# Nanobody edits against a Sigma-70 family factor

The target was this sequence from an *Actinoplanes italicus* RNA polymerase sigma factor: MPDVRVDSVDGPVTQRAAMLSALSALTSRQRAVIVLRFFCDLSVEQAAVELNCTAGTVKSQTSKALQAMRTAMTGEEAEVHRG

The starting nanobody (VHH) was: QVQLQESGGGLVAAGGSLRLSCAASGNIYIIVITGWYRQAPGKERELVASITRSGRTNYADSVKGRFTISRDNAKNTVYLAMASLKPEDTAVYYCAARDLFNGATGLLREEDVDYWGQGTQVTVSS

In silico complex, binder last:
């Protein structure tokens, strides 16, 4: 009887979990701006209204959130290039 | 990285239908919007349709009511269903996507596309 294959460590399930984990590592404000701006498609101004903050705050929190997510999700890849 | 692979192009008579597919592979969870551009000979490349992660769609005026963009999350594939095809729909069709780390939002502008497919030819005969 052939074995039922499970998803590999690098498969879609693992990549989805890594994304959710990276989102969970953000501060509440950082996660909110990512979700509103990129998964709900709100503009900077719309997100500012929803979060009761300035457009500048939305922009700065977005930049910080993306940097933190980039590090959490892709930073390991750059170091592995040696191998 | 993300790879996009189109399929479903070909030759079709005017009034006919085709469905293009764009299969995404690699780190697909960073993709926030996917869409289709087309370029006819001698013309500038134009956005045809796009679909966001939330399912919000956008269409060029020239294709509204005839084309439908959709997404199958289980297959990581975006489709462009093209109906009532006209000779002016003849073009190379390109799958395009923008990732989260681009930082841009809103419409899938050509300058903000991070990943392009190879293109598939659609030819509508009169």

The site combined largely helical surfaces (target P12 to M19, I34 to F39 and L66 to M73) with a loop carrying D41, L42 and S43. Binder Y29 in CDR1 lay against the first helix, CDR2 met F39 and D41, and CDR3 reached R37, F38 and the helix around M69.

All structures and binding effects here were computed, and none was observed experimentally. Numbering runs sequentially along each chain, without an antibody scheme. Each variant was built on the best design so far, called the template.

## CDR1 and the central contacts

The V32M variant looked like a better predicted binder than the starting template. Valine at this CDR1 position had only grazed target F38 and F39, whereas methionine packed against both. Its longer, flexible side chain probably closed the gap to the two rings. M32 was carried forward.

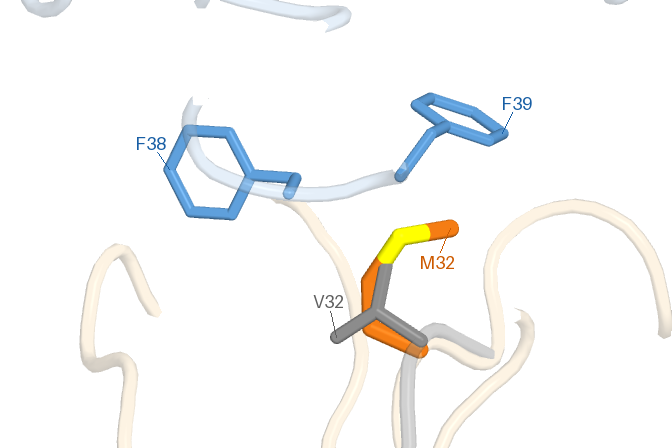
V32M near target F38 and F39, with the old side chain gray, the new one orange and target residues blue. These views use one predicted model apiece and draw its polar contacts as dashes; a bond that most other predictions lack is treated as absent in the text.

What T52Y/F101D did was sharply reduce predicted binding, and the variant could not be placed reliably on the target. In the template, binder T52 had hydrogen-bonded to target D41, while F101 lay against L66, M69, R70 and M73. Putting a carboxylate on that mostly nonpolar patch was plausibly costly, but the bulky tyrosine could also have contributed.

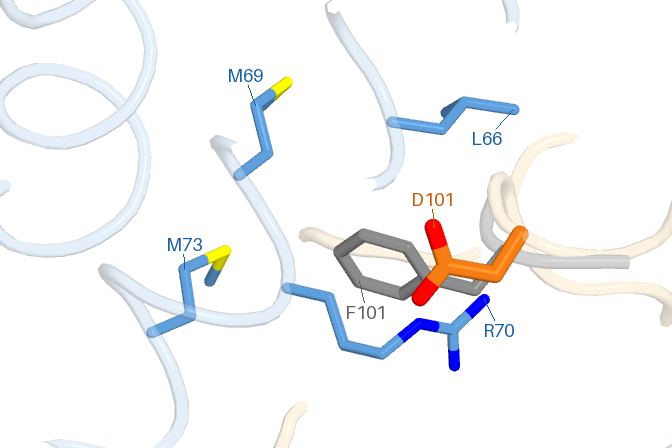
F101D overlaid on the earlier design's pose, with target L66, M69, R70 and M73.

With I33T, the modelled association with the target was stronger than the template's. Neither residue made a lasting target contact at this CDR1 position, so the contacts did not explain the gain. An indirect effect on loop shape was one possibility. T33 joined M32 in the template.

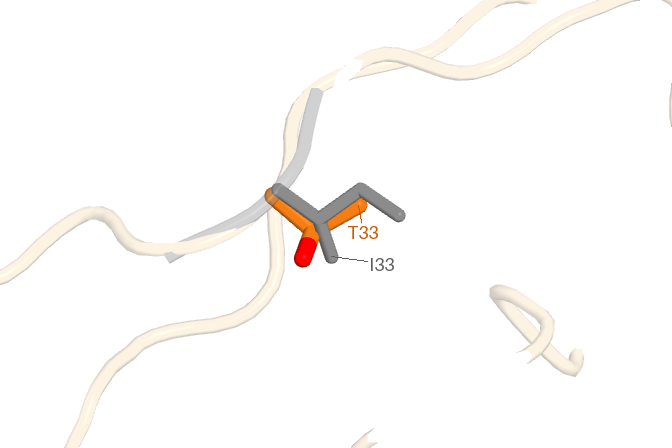
I33T, with no target residue close enough to draw.

As for S54N/T105I, this variant was predicted to bind far less strongly than the template. In CDR2, N54 kept serine's hydrogen bond to target D41 and added one to the backbone of F39. In CDR3, I105 packed against target R37 and F38 but lacked the hydroxyl that had hydrogen-bonded to R37. That loss was a reasonable suspect, although neither edit was tested alone.

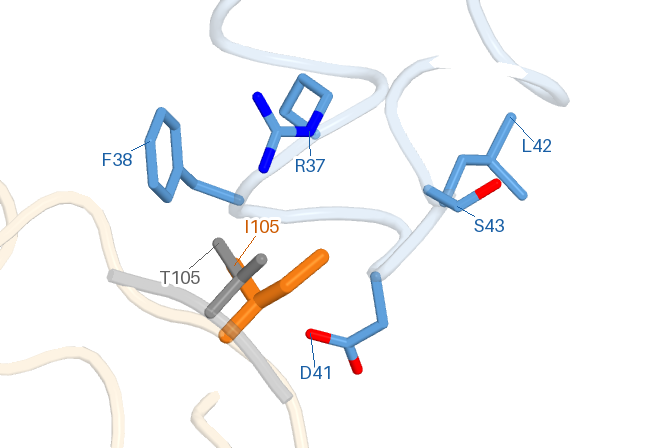
T105I beside target R37, F38, D41, L42 and S43.

## The helical faces around M19 and M73

Predicted binding strength for F101L was far lower than for the template. Leucine still met target M69, R70 and M73, with a backbone hydrogen bond to R70, but no longer reached L66. The pose also shifted: binder Y29 left target P12, R16 and M19, while I30 settled against M19 and M73. In this template, the larger ring may have helped hold the whole nanobody in position.

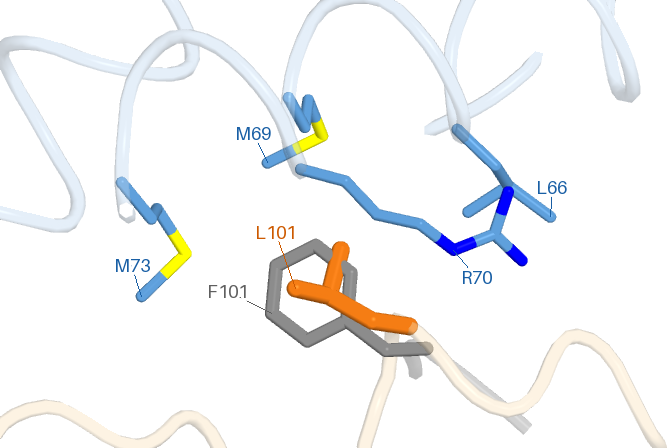
F101L among target L66, M69, R70 and M73.

The N27L/I30R variant looked like neither a better nor a worse predicted binder, so the template stayed. L27 contacted target Q15 as asparagine had. R30, like isoleucine, only skimmed M19 and M73, and it approached E77 without forming a salt bridge. The binder backbone at G26 and I28 gained hydrogen bonds to Q15, and L100 replaced Y29 against M19, with no net benefit.

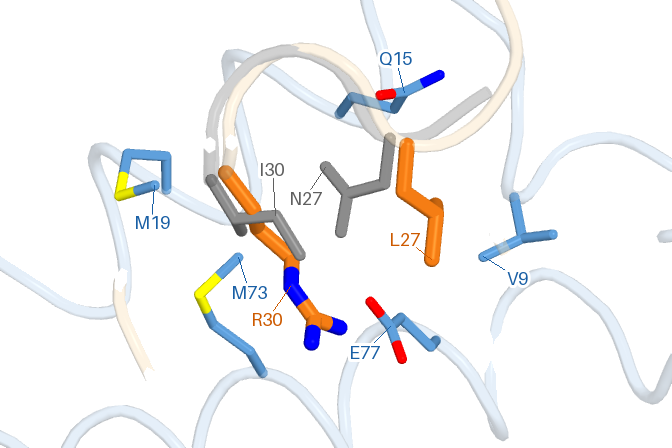
N27L/I30R with target V9, Q15, M19, M73 and E77.

What R53V/L100F did was lower computed binding by a wide margin. V53 still touched target F39, and F100 added I34 to leucine's contacts with F38, L66 and M69, while binder Y29 lost M19. The ring might have fitted that hydrophobic patch poorly, or valine might have been too short a substitute for arginine. The paired edits left this unresolved.

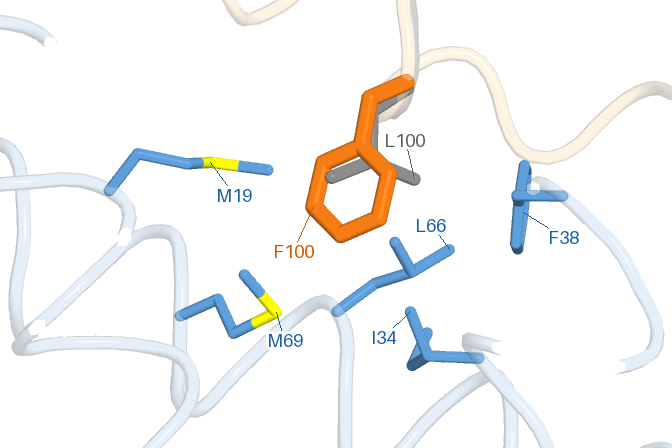
L100F with target M19, I34, F38, L66 and M69.

In the Y29W variant, the predicted interaction was about as strong as in the template. Tryptophan kept tyrosine's packing against target Q15, R16 and M19, and exchanged packing on P12 for a hydrogen bond to its backbone. The larger ring apparently fitted without offering an advantage, and Y29 remained.

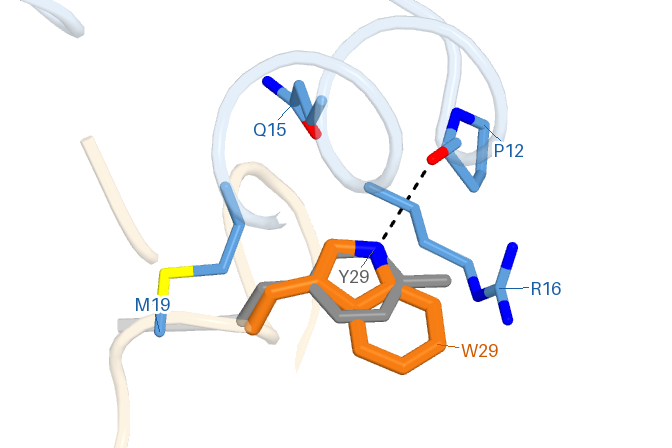
Y29W against target P12, Q15, R16 and M19.

When N27I was assessed, it was predicted to bind less strongly than the template. Asparagine had rested against target Q15, whereas isoleucine only brushed Q15 and M73. New hydrogen bonds from the binder's G26 and I28 backbone to Q15, and I30 packing on M73, did not compensate. Leucine had been tolerated alongside I30R, so isoleucine's branching near the backbone was a likelier problem than hydrophobicity itself.

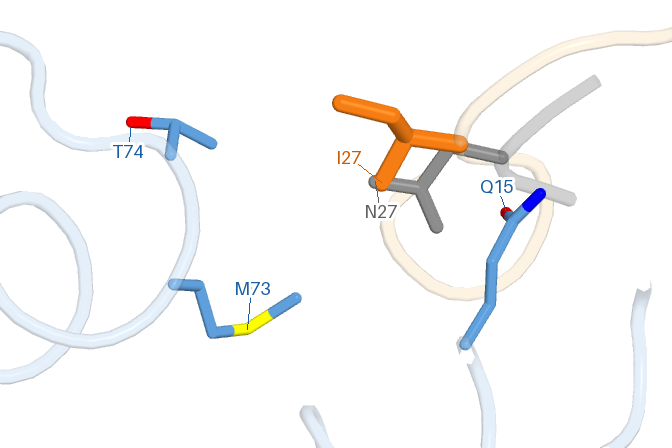
N27I near target Q15, M73 and T74.

Computed binding strength for R53Y was lower than for the template. Tyrosine preserved this CDR2 position's contact with target F39, but binder Y29 came away from P12, R16 and M19 as I30 moved onto M19 and M73. A rigid ring in place of flexible arginine may have disturbed how the neighboring CDR1 sat.

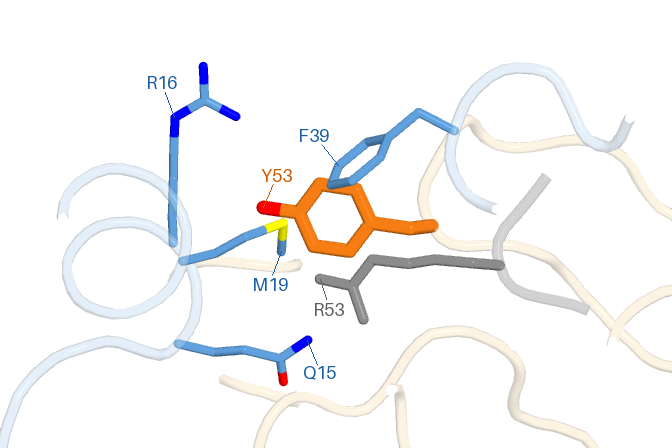
R53Y with target Q15, R16, M19 and F39.

## Positions outside the contact surface

The E111R variant looked level with the template in predicted binding and was not kept. Neither side chain at this CDR3 position engaged the target consistently, which probably explained why reversing the charge mattered so little.

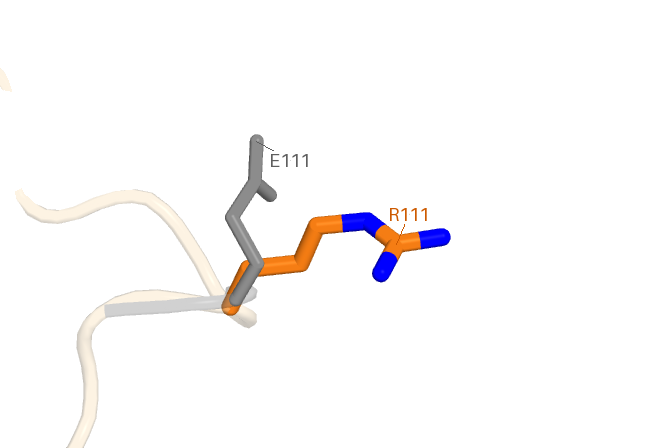
E111R, with no target residue within drawing range.

What N58D did, basically, was leave predicted binding as it was. This CDR2 position had no persistent target contact before or after, so the added negative charge apparently had no partner to attract or repel. N58 stayed.

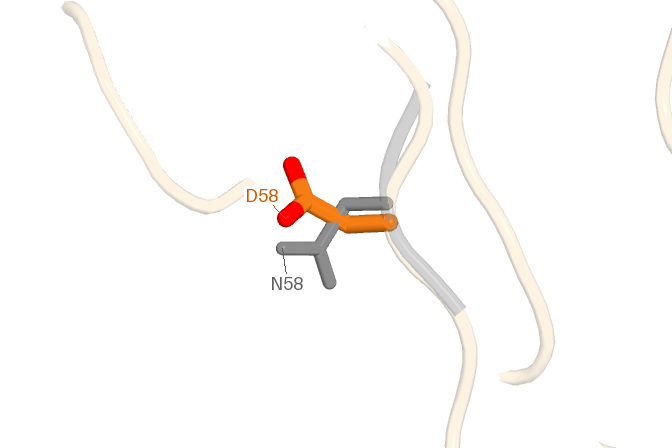
N58D, with no target residue near enough to show.

## The stretch from R37 to S43

In the T52H/T105N variant, the modelled hold on the target was stronger than the template's. H52 gave up threonine's hydrogen bond to target D41, made one to the F38 backbone, and packed against F39 and D41. N105 retained the R37 hydrogen bond and F38 packing, and added hydrogen bonds to the backbone of R37 and L42. An amide can both donate and accept, which suits exposed backbone.

Nearby, binder R56 formed a salt bridge with target D41 as S54 lost its hydrogen bond there, and I30 and L100 took over M19 from Y29. The richer polar network plausibly explained the gain, though neither edit could be credited alone. Both were carried forward.

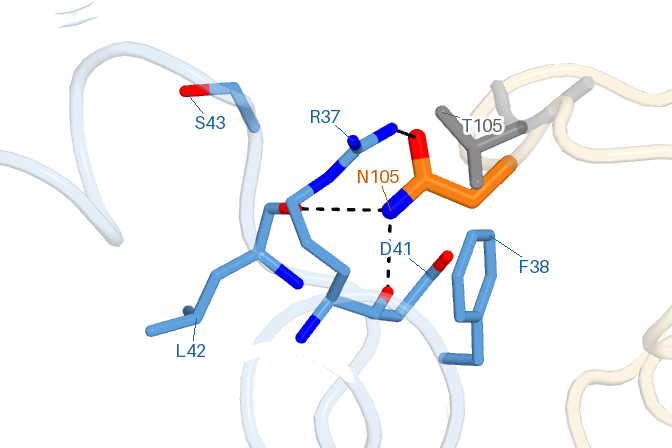
T105N with target R37, F38, D41, L42 and S43.

Assessed against this new template, H52R/N105G was predicted to bind much less strongly. R52 made a salt bridge with target D41 but lost histidine's backbone hydrogen bond and packing. G105, lacking a side chain, kept none of asparagine's contacts. Binder G106 also lost its backbone hydrogen bond to D41, and I30 left M19. The salt bridge, a restored S54 bond to D41 and A104 packing on R37 apparently could not replace that network.

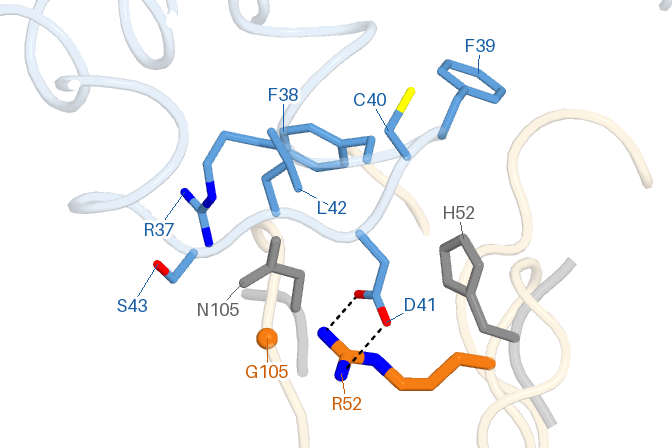
H52R/N105G along target R37, F38, F39, C40, D41, L42 and S43.

## The flanks of the site

Binding strength for R53F was predicted to be lower than for the template. Phenylalanine sat on target M19 instead of F39, and the pose moved. Binder I28 and I30 gained M73, while N27 lost Q15 and Y29 lost P12 and R16. As with tyrosine, a ring at position 53 seemed to pull CDR1 out of place.

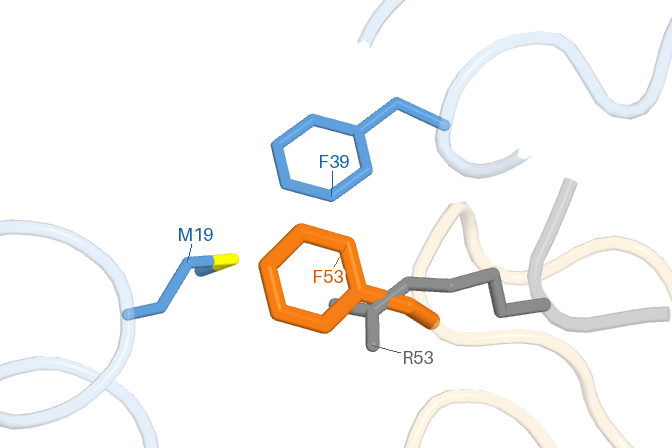
R53F with target M19 and F39.

F101L, now in the template carrying H52 and N105, looked like neither a better nor a worse predicted binder. Leucine kept the packing on target M69, R70 and M73 and added a backbone hydrogen bond to R70. Binder L100 traded M19 and L66 for F39, and Y29 replaced I30 on M19. This edit had been very costly earlier, so the new polar contacts may have made the pose less dependent on the ring. F101 was retained.

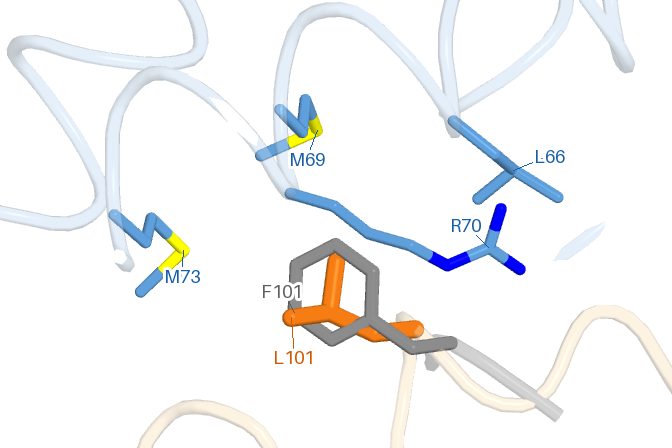
F101L in the updated template, with target L66, M69, R70 and M73.

What Y29Q did was leave expected binding roughly unchanged, and it was not adopted. Glutamine still lay against target Q15 and R16 but dropped P12. Binder N27 lost its Q15 contact, while the G26 backbone gained a hydrogen bond there. An aromatic residue at position 29 therefore seemed dispensable in this template.

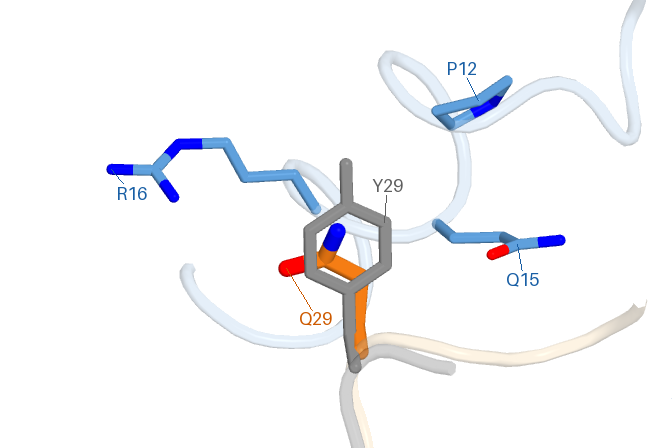
Y29Q beside target P12, Q15 and R16.

## The interface as a whole

The best design carried V32M/I33T/T52H/T105N and was predicted to bind far better than the start, with a confidently modelled interface.

Its sequence was: QVQLQESGGGLVAAGGSLRLSCAASGNIYIIMTTGWYRQAPGKERELVASIHRSGRTNYADSVKGRFTISRDNAKNTVYLAMASLKPEDTAVYYCAARDLFNGANGLLREEDVDYWGQGTQVTVSS

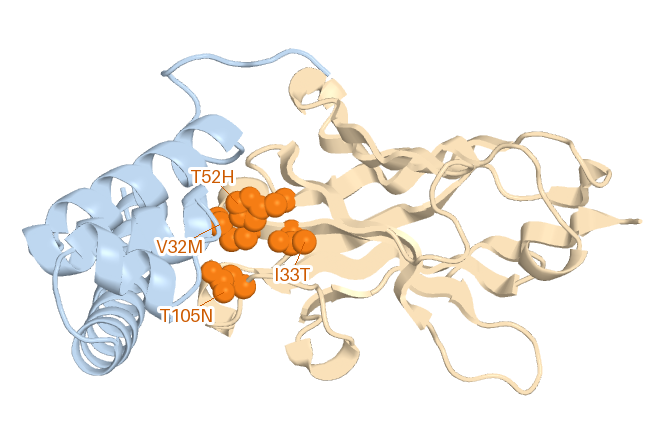
The final complex, with the target pale blue, the binder pale orange and side chains that differ from the start as orange spheres.

The predictions favored hydrophobic coverage of the target's helices: binder M32 against F38 and F39, L100 against M19, F38, L66 and M69, and F101 against M69, R70 and M73. Leucine matched phenylalanine at 101 only once H52 and N105 were present. That pair supplied hydrogen bonds to the target backbone at R37, F38 and L42, while binder R56 and the G106 backbone engaged D41. Flexible arginine was preferred at 53, beside F39, and threonine at 33 despite making no steady contact. Positions 29, 58 and 111 tolerated the substitutions tried.

The predictions argued against aromatic rings at binder position 53 and isoleucine at 27. Aspartate at 101, phenylalanine at 100, and isoleucine or glycine at 105 also deserved caution, although each was tested only alongside another edit. Overall, they favored nonpolar side chains sized to the helical patch, next to polar groups able to reach the target backbone around D41.